A nanobody against a putative PBSX repressor, mutant by mutant

The target is a putative PBSX repressor from an unclassified Candidatus Accumulibacter.

Target sequence: MSDLDRVEIGGRIRQVRGDMTQKDFADRLGIGRTSVVRYEAGERSPDAEFIARAHAVLGIDPIWLLTGAGVGAPALTPEEYALLDNFRHSPPAAQKALKTTSDLLAQRDHPNGEAECA

Starting nanobody: EVQLVESGGGLVQPGGSLRLSCVGSGRGYRAINHGWYRQAPGQEPEFLARIGDNGWTYYADSVKGRFTISRDLAKSTVYLQMDYLKPEDTAVYYCNAFNYGHQKLAWGQGTQVTVSS

Folding the sequences together gives this model.
């Protein structure tokens, strides 16, 4: 993970913490305050356990936390999840075709097939 | 287009209770993060309580134990139960809604709470 990626992730961690103190945030997630300080500064990458706890305890979307992409819908249907999973496991050319198709369908009044990805 | 409307403010005696409501509506409204804040004239806004989309809560030390944030998803409403009210709780109370990815906020118009003997 590049230094830039760590700094951007750190900034999103700071957004998640919001009005909480670093101590209270660390206590809520079961980690040391020093780890929070380092994550927010981009000095250290958050590990998978941190990401899992942030999701389980605070409801934070791991994809958004790691990438900044998308505002995760609070509840994806099984069909929506399957579509996203299929996209993620598709080759790059297929991913491009799927994005193009979803853009075209989103411009229509169609009862299905519309994707709400940010 | 998320819209928030606060209600439940008013005049109350010290030691009394009030429950504020924040009703969310509008195209695209979903279960999202909410916060309660207050501002007295000439003062900085003060954070009070926060509830996340999965129901977790967090309170400022100044109100912990006296104020309780909750939500009713079926009614699209977030509540702030305020007990043991003091004159220093007098302020305009605001709710907000936010999503980390958008970093945009919707705010209500505010509701006045006055605690006086």
């Amino acid at each position: 993970m590049s230094d830039l990626d760590r700094v951007e992730i750190g900034g999103r961690i700071r957004q998640v913490r919001g009005d909480m103190t670093q101590k209270d945030f660390a206590d809520r997630l079961g980690i040391g305050r020093t780890s929070v300080v380092r994550y927010e500064a981009g000095e250290r990458s958050p590990d998978a356990e941190f990401i899992a706890r942030a999701h389980a305890v605070l409801g934070i979307d791991p994809i958004w936390l790691l990438t900044g992409a998308g505002v995760g819908a609070p509840a994806l249907t099984p069909e929506e999840y399957a579509l996203l999973d299929n996209f993620r496991h598709s080759p790059p050319a297929a991913q491009k075709a799927l994005k193009t198709t979803s853009d075209l369908l989103a411009q229509r009044d169609h009862p299905n097939g519309e994707a709400e990805c940010a | 287009e998320v819209q928030l409307v606060e209600s439940g403010g008013g005049l109350v005696q010290p030691g009394g209770s009030l429950r504020l409501s924040c009703v969310g509506s509008g195209r695209g409204y979903r279960a999202i993060n909410h916060g309660w804040y207050r501002q007295a004239p000439g003062q900085e806004p003060e954070f009070l309580a926060r509830i996340g989309d999965n129901g977790w809560t967090y309170y400022a030390d100044s109100v912990k134990g006296r104020f309780t944030i909750s939500r009713d998803l079926a009614k699209s409403t977030v509540y702030l139960q305020m007990d043991y009210l003091k004159p220093e709780d007098t302020a305009v109370y605001y709710c907000n809604a936010f999503n980390y990815g958008h970093q945009k906020l919707a705010w209500g118009q505010g509701t006045q709470v006055t605690v006086s003997s």

Everything below, structures and outcomes alike, was computed rather than measured: the comparisons are a model's predictions of binding, read from how it scored each interface.

1. The first mutant was R30S/N54S/G101P, with residues counted straight along the chain. Summary for R30S/N54S/G101P: a predicted setback. In the parent, the starting nanobody, N54 in CDR2 packed against the target's G59, and G101 in CDR3 came only marginally near the target's W64. R30 in CDR1 had no lasting contact. The model could not place the mutant with confidence, so its new contacts are unknown. Serine is smaller than asparagine and may have filled the space beside G59 less well, but with three mutations made together the blame cannot be assigned. The parent was kept.

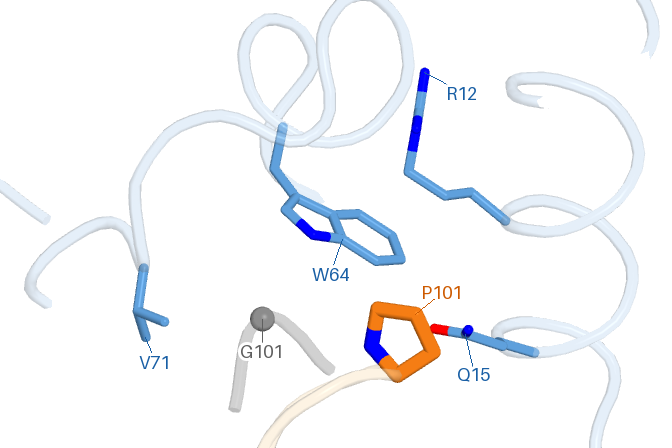
R30S/N54S/G101P, seen at G101P, with the old side chain in gray, the new one in orange and the target's R12, Q15, W64 and V71 in blue; the mutant is laid onto the parent's pose. In every panel, a dashed line is a polar contact in that particular model; the description keeps to bonds found in a majority of the models.

2. The next mutant, Y100K, changed a single CDR3 residue. Entry Y100K — predicted effect: unfavorable for binding. In the parent, Y100 lay against the target's I60 and W64, an oily and aromatic pair. The model gave no trustworthy placement for K100. A likely reason is that lysine swaps an aromatic ring for a charged chain, which is a poor match for such greasy neighbors. Because nothing else changed, the predicted loss belongs to this mutation. The parent remained the starting nanobody.

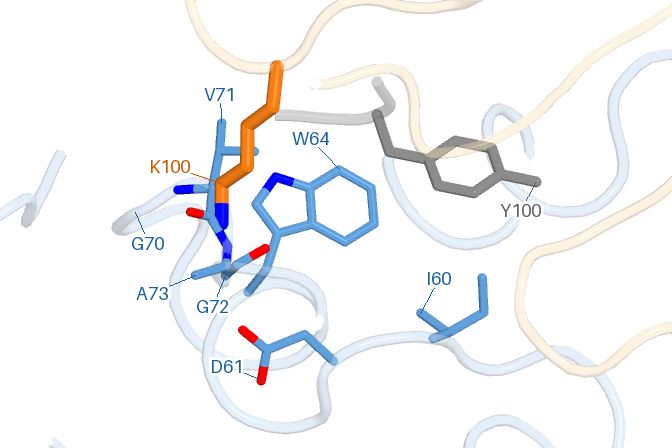
Y100K laid onto the parent's pose, with the target's I60, D61, W64, G70, V71, G72 and A73.

3. R50W/T57Y/Q103L changed two CDR2 residues and one in CDR3. Relative to the parent, R50W/T57Y/Q103L probably binds worse, by the model's estimate. R50 had used its side chain to hydrogen-bond to the backbone of the target's V16. T57 had bonded to the target's R28 through its own backbone, and Q103 had no steady contact. None of the three new residues could be positioned reliably. Tryptophan lacks arginine's positive charge and much of its hydrogen-bonding capacity, which may have cost the link to V16, though the other two mutations could have contributed. None was carried forward.

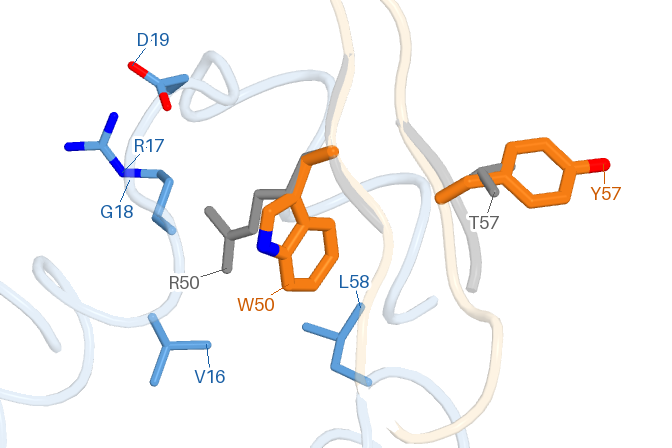
R50W/T57Y/Q103L, seen at R50W and T57Y and laid onto the parent's pose, with the target's V16, R17, G18, D19 and L58.

4. R50H/N99I returned to position 50 and added a CDR3 mutation. Summary for R50H/N99I: another predicted setback. The parent's R50 still held its hydrogen bond to the V16 backbone, whereas N99 had no steady contact with the target. The mutant's pose was too uncertain to read. Histidine can form hydrogen bonds, but it is shorter than arginine and does not carry its permanent positive charge; tryptophan lacked that charge too. This is only an inference, since N99I was present as well. The parent stayed unchanged.

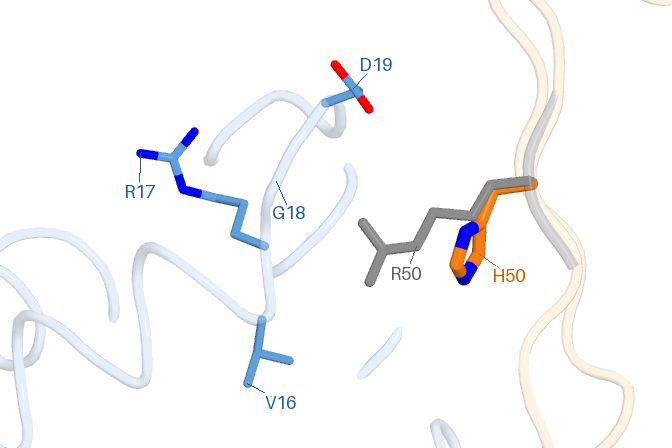
R50H/N99I, seen at R50H and laid onto the parent's pose, with the target's V16, R17, G18 and D19.

5. K104L replaced a charged CDR3 residue with an oily one. Entry K104L — predicted effect: favorable for binding. Neither K104 nor L104 had a steady contact with the target, so any benefit must be indirect. Around it, the binder's Y58 gained a side-chain hydrogen bond to the backbone of the target's T21, and H102 now packed on W64. In exchange, R50 lost its bond to V16, and Y100 left I60 and W64. The contacts do not show why the balance came out ahead. K104L was carried forward, and this mutant became the parent.

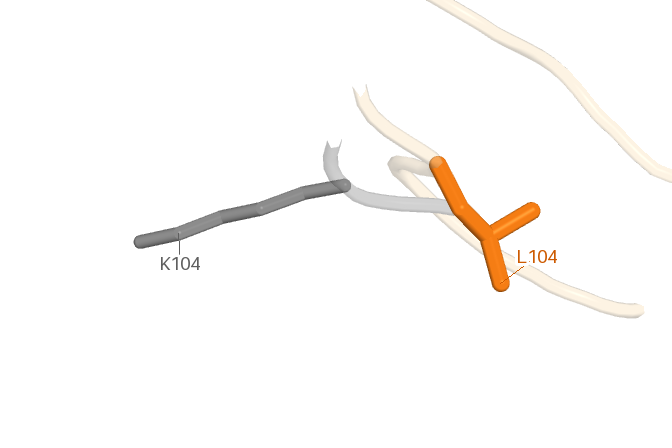
K104L, with the old binder laid onto the new pose; no target residue is close enough to be drawn.

6. G52Y/Y100W placed a large aromatic residue in CDR2 and another in CDR3. Relative to the new parent, G52Y/Y100W probably binds much worse, according to the model. G52 had no steady contact, while Y100 now rested on the target's V71. The mutant had no dependable pose. One possibility is that the added bulk could not be accommodated, since both new side chains are larger than the old ones. The pair was tested together, so this result cannot say which mutation did the damage. Neither was kept.

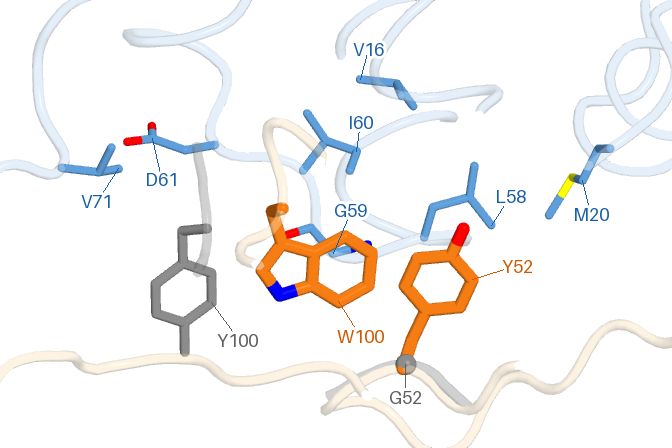
G52Y/Y100W laid onto the parent's pose, with the target's V16, M20, L58, G59, I60, D61 and V71.

7. Y100R tested position 100 alone. Summary for Y100R: a setback, as predicted. The parent's Y100 packed on V71, a purely oily side chain. R100 could not be placed with any assurance. Arginine is long enough to reach a neighbor, but it brings a positive charge where the tyrosine had offered an aromatic face, and valine gives that charge nothing to pair with. The same argument fits the earlier lysine at this position. The K104L design remained the parent.

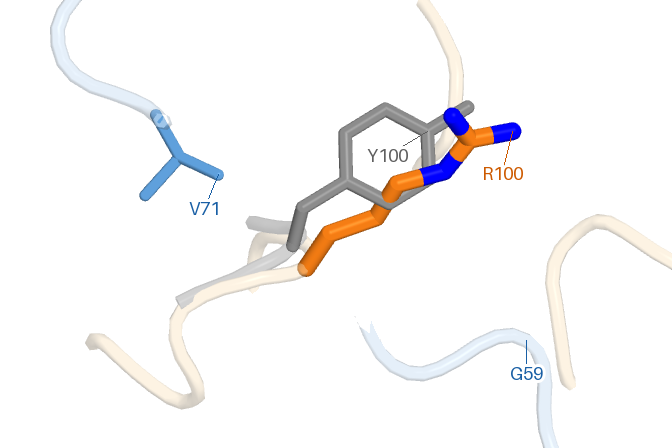
Y100R laid onto the parent's pose, with the target's G59 and V71.

8. G52Y/N54T/H102Y combined two CDR2 mutations with one in CDR3. Entry G52Y/N54T/H102Y — predicted effect: favorable for binding. Y52 packed on the target's L58, where G52 had touched nothing. T54 kept the side-chain hydrogen bond to the V57 backbone and also packed on V57. Y102 held the old contacts with V16, I60 and W64 and added Q15. The whole pose shifted: I32 reached G59, and W56 met R28 and V57, while W56 lost its bond to the L58 backbone and Y58 its bond to the T21 backbone. Extra aromatic surface may have helped, but the three mutations cannot be ranked. All were carried forward.

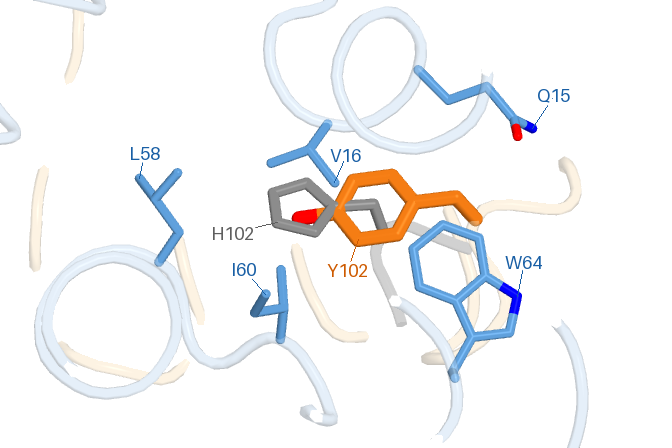
G52Y/N54T/H102Y, seen at H102Y, with the target's Q15, V16, L58, I60 and W64.

9. W56Y/F98I trimmed one aromatic residue in CDR2 and replaced another in CDR3. Relative to the parent, W56Y/F98I probably binds better, in the model's view. Y56 packed on the same four target residues as W56 had: M20, R28, V57 and L58. Position 98 had no steady contact before or after. The one listed gain was at Y58, whose side chain again hydrogen-bonded to the T21 backbone. Tyrosine evidently kept enough aromatic surface for this site, but the contacts do not separate its effect from that of F98I. Both mutations joined the parent.

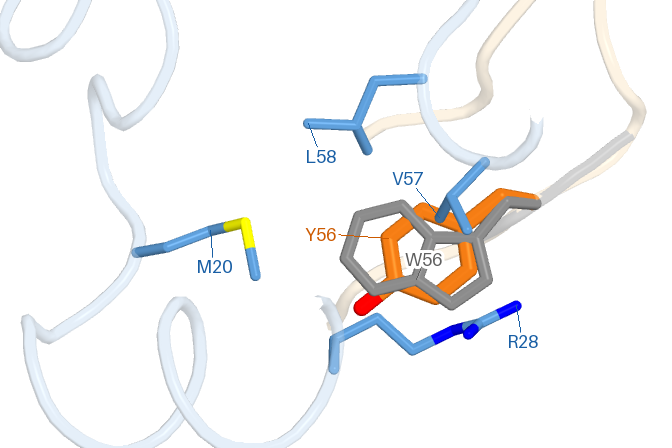
W56Y/F98I, seen at W56Y, with the old binder laid onto the new pose and the target's M20, R28, V57 and L58.

10. R30Q/Y58F paired a CDR1 mutation with the loss of one hydroxyl in CDR2. Summary for R30Q/Y58F: a large predicted setback. R30 was only grazing the target's V71 and Y81. Y58 was far busier, packing on M20 and D24 while its side chain hydrogen-bonded to D24 and to the T21 backbone. The mutant yielded no reliable pose. Phenylalanine keeps the ring but cannot make those hydrogen bonds, which probably matters here, although R30Q may have added to the loss. The parent was retained.

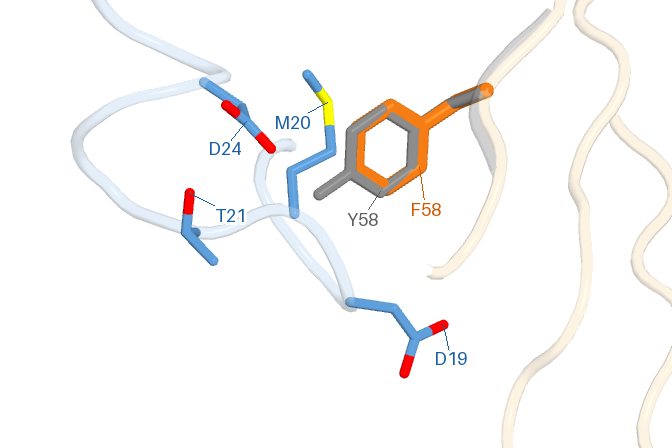
R30Q/Y58F, seen at Y58F and laid onto the parent's pose, with the target's D19, M20, T21 and D24.

11. T54V/Y56R/Q103M altered two CDR2 contact residues and one CDR3 bystander. Entry T54V/Y56R/Q103M — predicted effect: strongly unfavorable for binding. In the parent, T54 hydrogen-bonded to the V57 backbone and packed on V57 and L58, Y56 covered M20, R28, V57 and L58, and Q103 made no steady contact. No firm position emerged for the new residues. Arginine at 56 would set a positive charge near the target's own R28, a plausible source of repulsion, but the three effects are not separable. Nothing was carried forward.

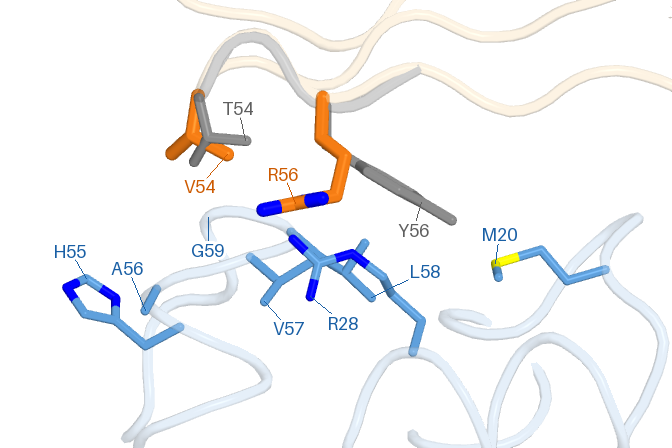
T54V/Y56R/Q103M, seen at Y56R and T54V and laid onto the parent's pose, with the target's M20, R28, H55, A56, V57, L58 and G59.

12. G28V/Y52V/Y56L replaced two CDR2 tyrosines with smaller oily residues and added a CDR1 mutation. Relative to the parent, G28V/Y52V/Y56L probably binds far worse, the model suggests. Y52 had packed on L58, and Y56 on M20, R28, V57 and L58; G28 had no lasting contact. The mutant could not be modelled with confidence. Valine and leucine are oily but have no aromatic ring, so they may cover this patch less fully. G28V clouds the reading, and the parent stood.

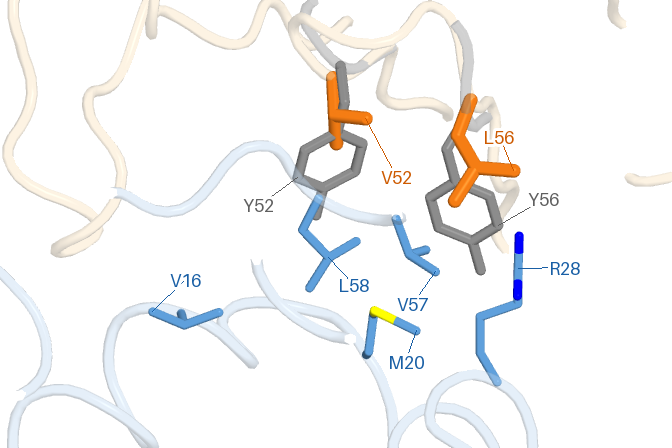
G28V/Y52V/Y56L, seen at Y56L and Y52V and laid onto the parent's pose, with the target's V16, M20, R28, V57 and L58.

13. I32K/Y52F/Y102D changed one residue in each CDR. Summary for I32K/Y52F/Y102D: a severe setback, by prediction. I32 had packed on G59 and I60, Y52 on L58, and Y102 on Q15, V16, I60 and W64. The model settled on no convincing pose. Lysine and aspartate would each put a charge against a largely oily surface, which is the simplest explanation. Y52F is the gentlest of the three changes, yet its own effect remains unknown. The parent was unchanged.

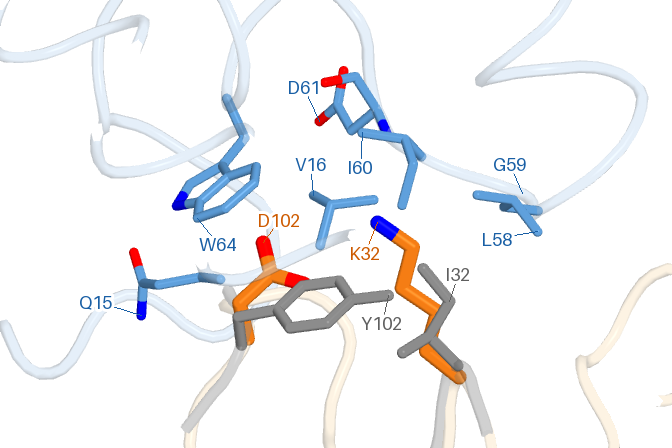
I32K/Y52F/Y102D, seen at Y102D and I32K and laid onto the parent's pose, with the target's Q15, V16, L58, G59, I60, D61 and W64.

14. Y52Q/G101W/Y102I touched CDR2 once and CDR3 twice. Entry Y52Q/G101W/Y102I — predicted effect: strongly unfavorable for binding. Y52 packed on L58, G101 just brushed W64 and V71, and Y102 spanned Q15, V16, I60 and W64. The mutant's placement was not credible enough to interpret. Glutamine is polar and lacks a ring, so it is a weak partner for L58; still, the bulky W101 or the smaller I102 could be equally responsible. The parent was kept.

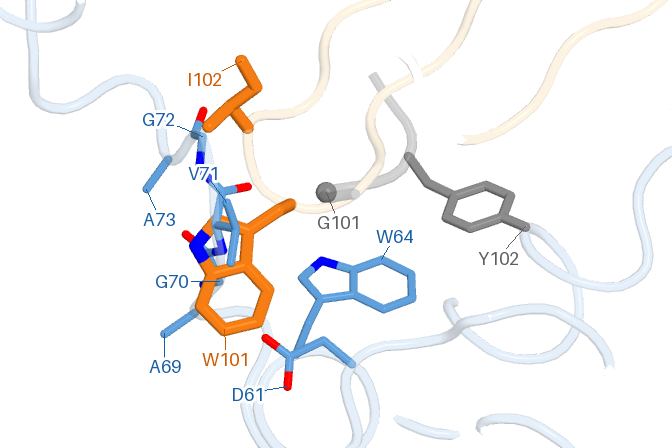
Y52Q/G101W/Y102I, seen at Y102I and G101W and laid onto the parent's pose, with the target's D61, W64, A69, G70, V71, G72 and A73.

15. T54D/Y58H changed two CDR2 contact residues. Relative to the parent, T54D/Y58H probably binds far worse, again by computation. T54 had bonded to the V57 backbone and packed on V57 and L58. Y58 had packed on M20 and D24 and hydrogen-bonded to D24 and the T21 backbone. Neither replacement could be located securely. Aspartate would set a negative charge against oily V57 and L58, a likely penalty, but Y58H may share the blame. Both were dropped.

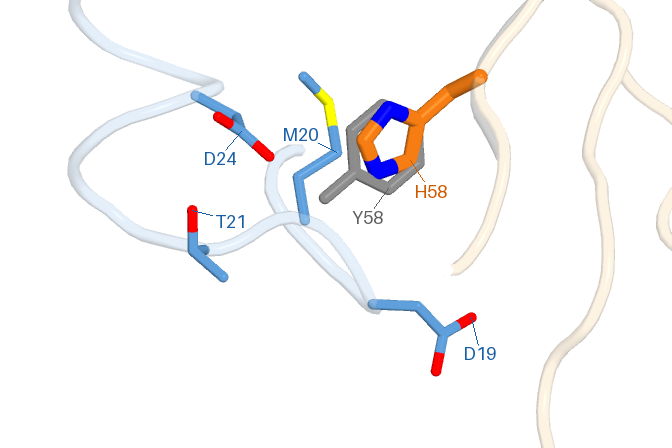
T54D/Y58H, seen at Y58H and laid onto the parent's pose, with the target's D19, M20, T21 and D24.

16. Y102M isolated position 102 in CDR3. Summary for Y102M: a neutral change, as predicted. Y102 packed on Q15, V16, I60 and W64; M102 kept only Q15 and W64. The mutant was nonetheless expected to bind about as well as the parent. Methionine is a flexible, largely oily side chain, which may be enough to preserve the contact with W64. With no predicted gain, the mutation was not adopted and Y102 stayed.

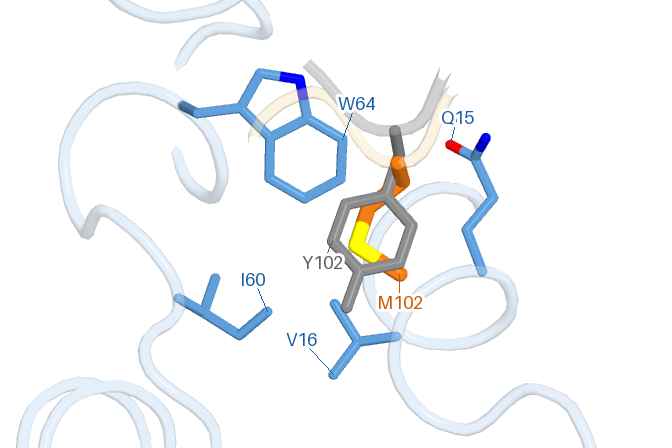
Y102M, with the target's Q15, V16, I60 and W64.

17. Y52P isolated position 52 in CDR2. Entry Y52P — predicted effect: strongly unfavorable for binding. The parent's Y52 packed on the target's L58, its only listed contact. P52 had no pose the model could support. Proline is smaller, not aromatic and conformationally rigid, so it may both uncover L58 and disturb the loop. As the only mutation, it carries the full predicted loss. The parent stood.

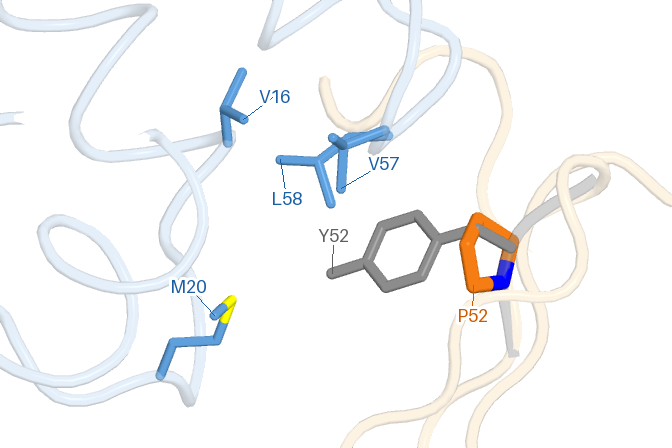
Y52P laid onto the parent's pose, with the target's V16, M20, V57 and L58.

The overall best was therefore the mutant from paragraph 9, which carries K104L, G52Y, N54T, H102Y, W56Y and F98I. It was predicted to bind far better than the starting nanobody, though confidence in its modelled interface is only moderate.

Final nanobody: EVQLVESGGGLVQPGGSLRLSCVGSGRGYRAINHGWYRQAPGQEPEFLARIYDTGYTYYADSVKGRFTISRDLAKSTVYLQMDYLKPEDTAVYYCNAINYGYQLLAWGQGTQVTVSS

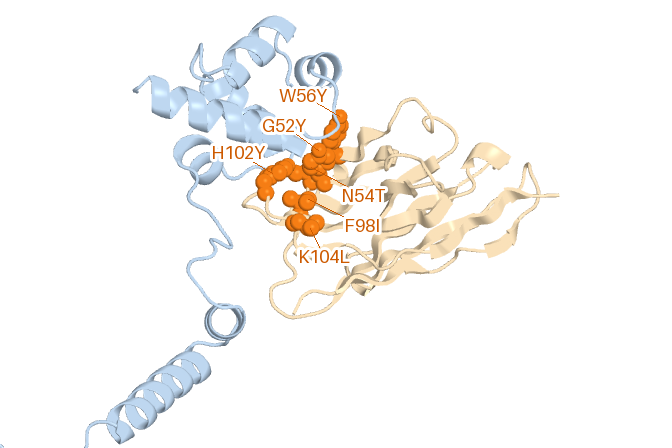
The whole final complex, with the target in pale blue, the binder in pale orange and the side chains that differ from the start as orange spheres.

What this target wants from a binder

The predictions favor a CDR2 rich in tyrosine, set against M20, V57 and L58 of the target. Position 52 needs a side chain that covers L58: proline alone was predicted to cost a great deal, and valine, glutamine and phenylalanine appeared only in losing combinations. At 56, tyrosine kept all of tryptophan's packing contacts, while arginine and leucine fared badly in company. At 58, tyrosine combines packing with hydrogen bonds to D24 and the T21 backbone; phenylalanine and histidine both came with large predicted losses, never tested alone. At 54, a small side chain that can hydrogen-bond to the V57 backbone and still pack looks best, with threonine favored over valine or aspartate, though again without an isolated test.

In CDR3, position 102 wants an oily or aromatic surface against W64. Tyrosine and methionine were predicted to be equivalent, so the exact residue matters less there; aspartate and isoleucine failed only alongside other mutations. Position 100 is best left as tyrosine: lysine and arginine each did worse alone, even though Y100 has no listed contact in the final design.

Around the edges, I32 packs on G59 and I60, Y37 and F47 lean on D19, and R50 forms a salt bridge with D19 in the final model. That favors keeping a positive charge at 50, although its replacements were tried only in combinations and before that salt bridge appeared. Above all, the predictions advise against placing unpaired charge on the oily patch or stripping aromatic rings from CDR2. K104L adds a last caution: a residue that touches nothing on the target can still shift the predicted result.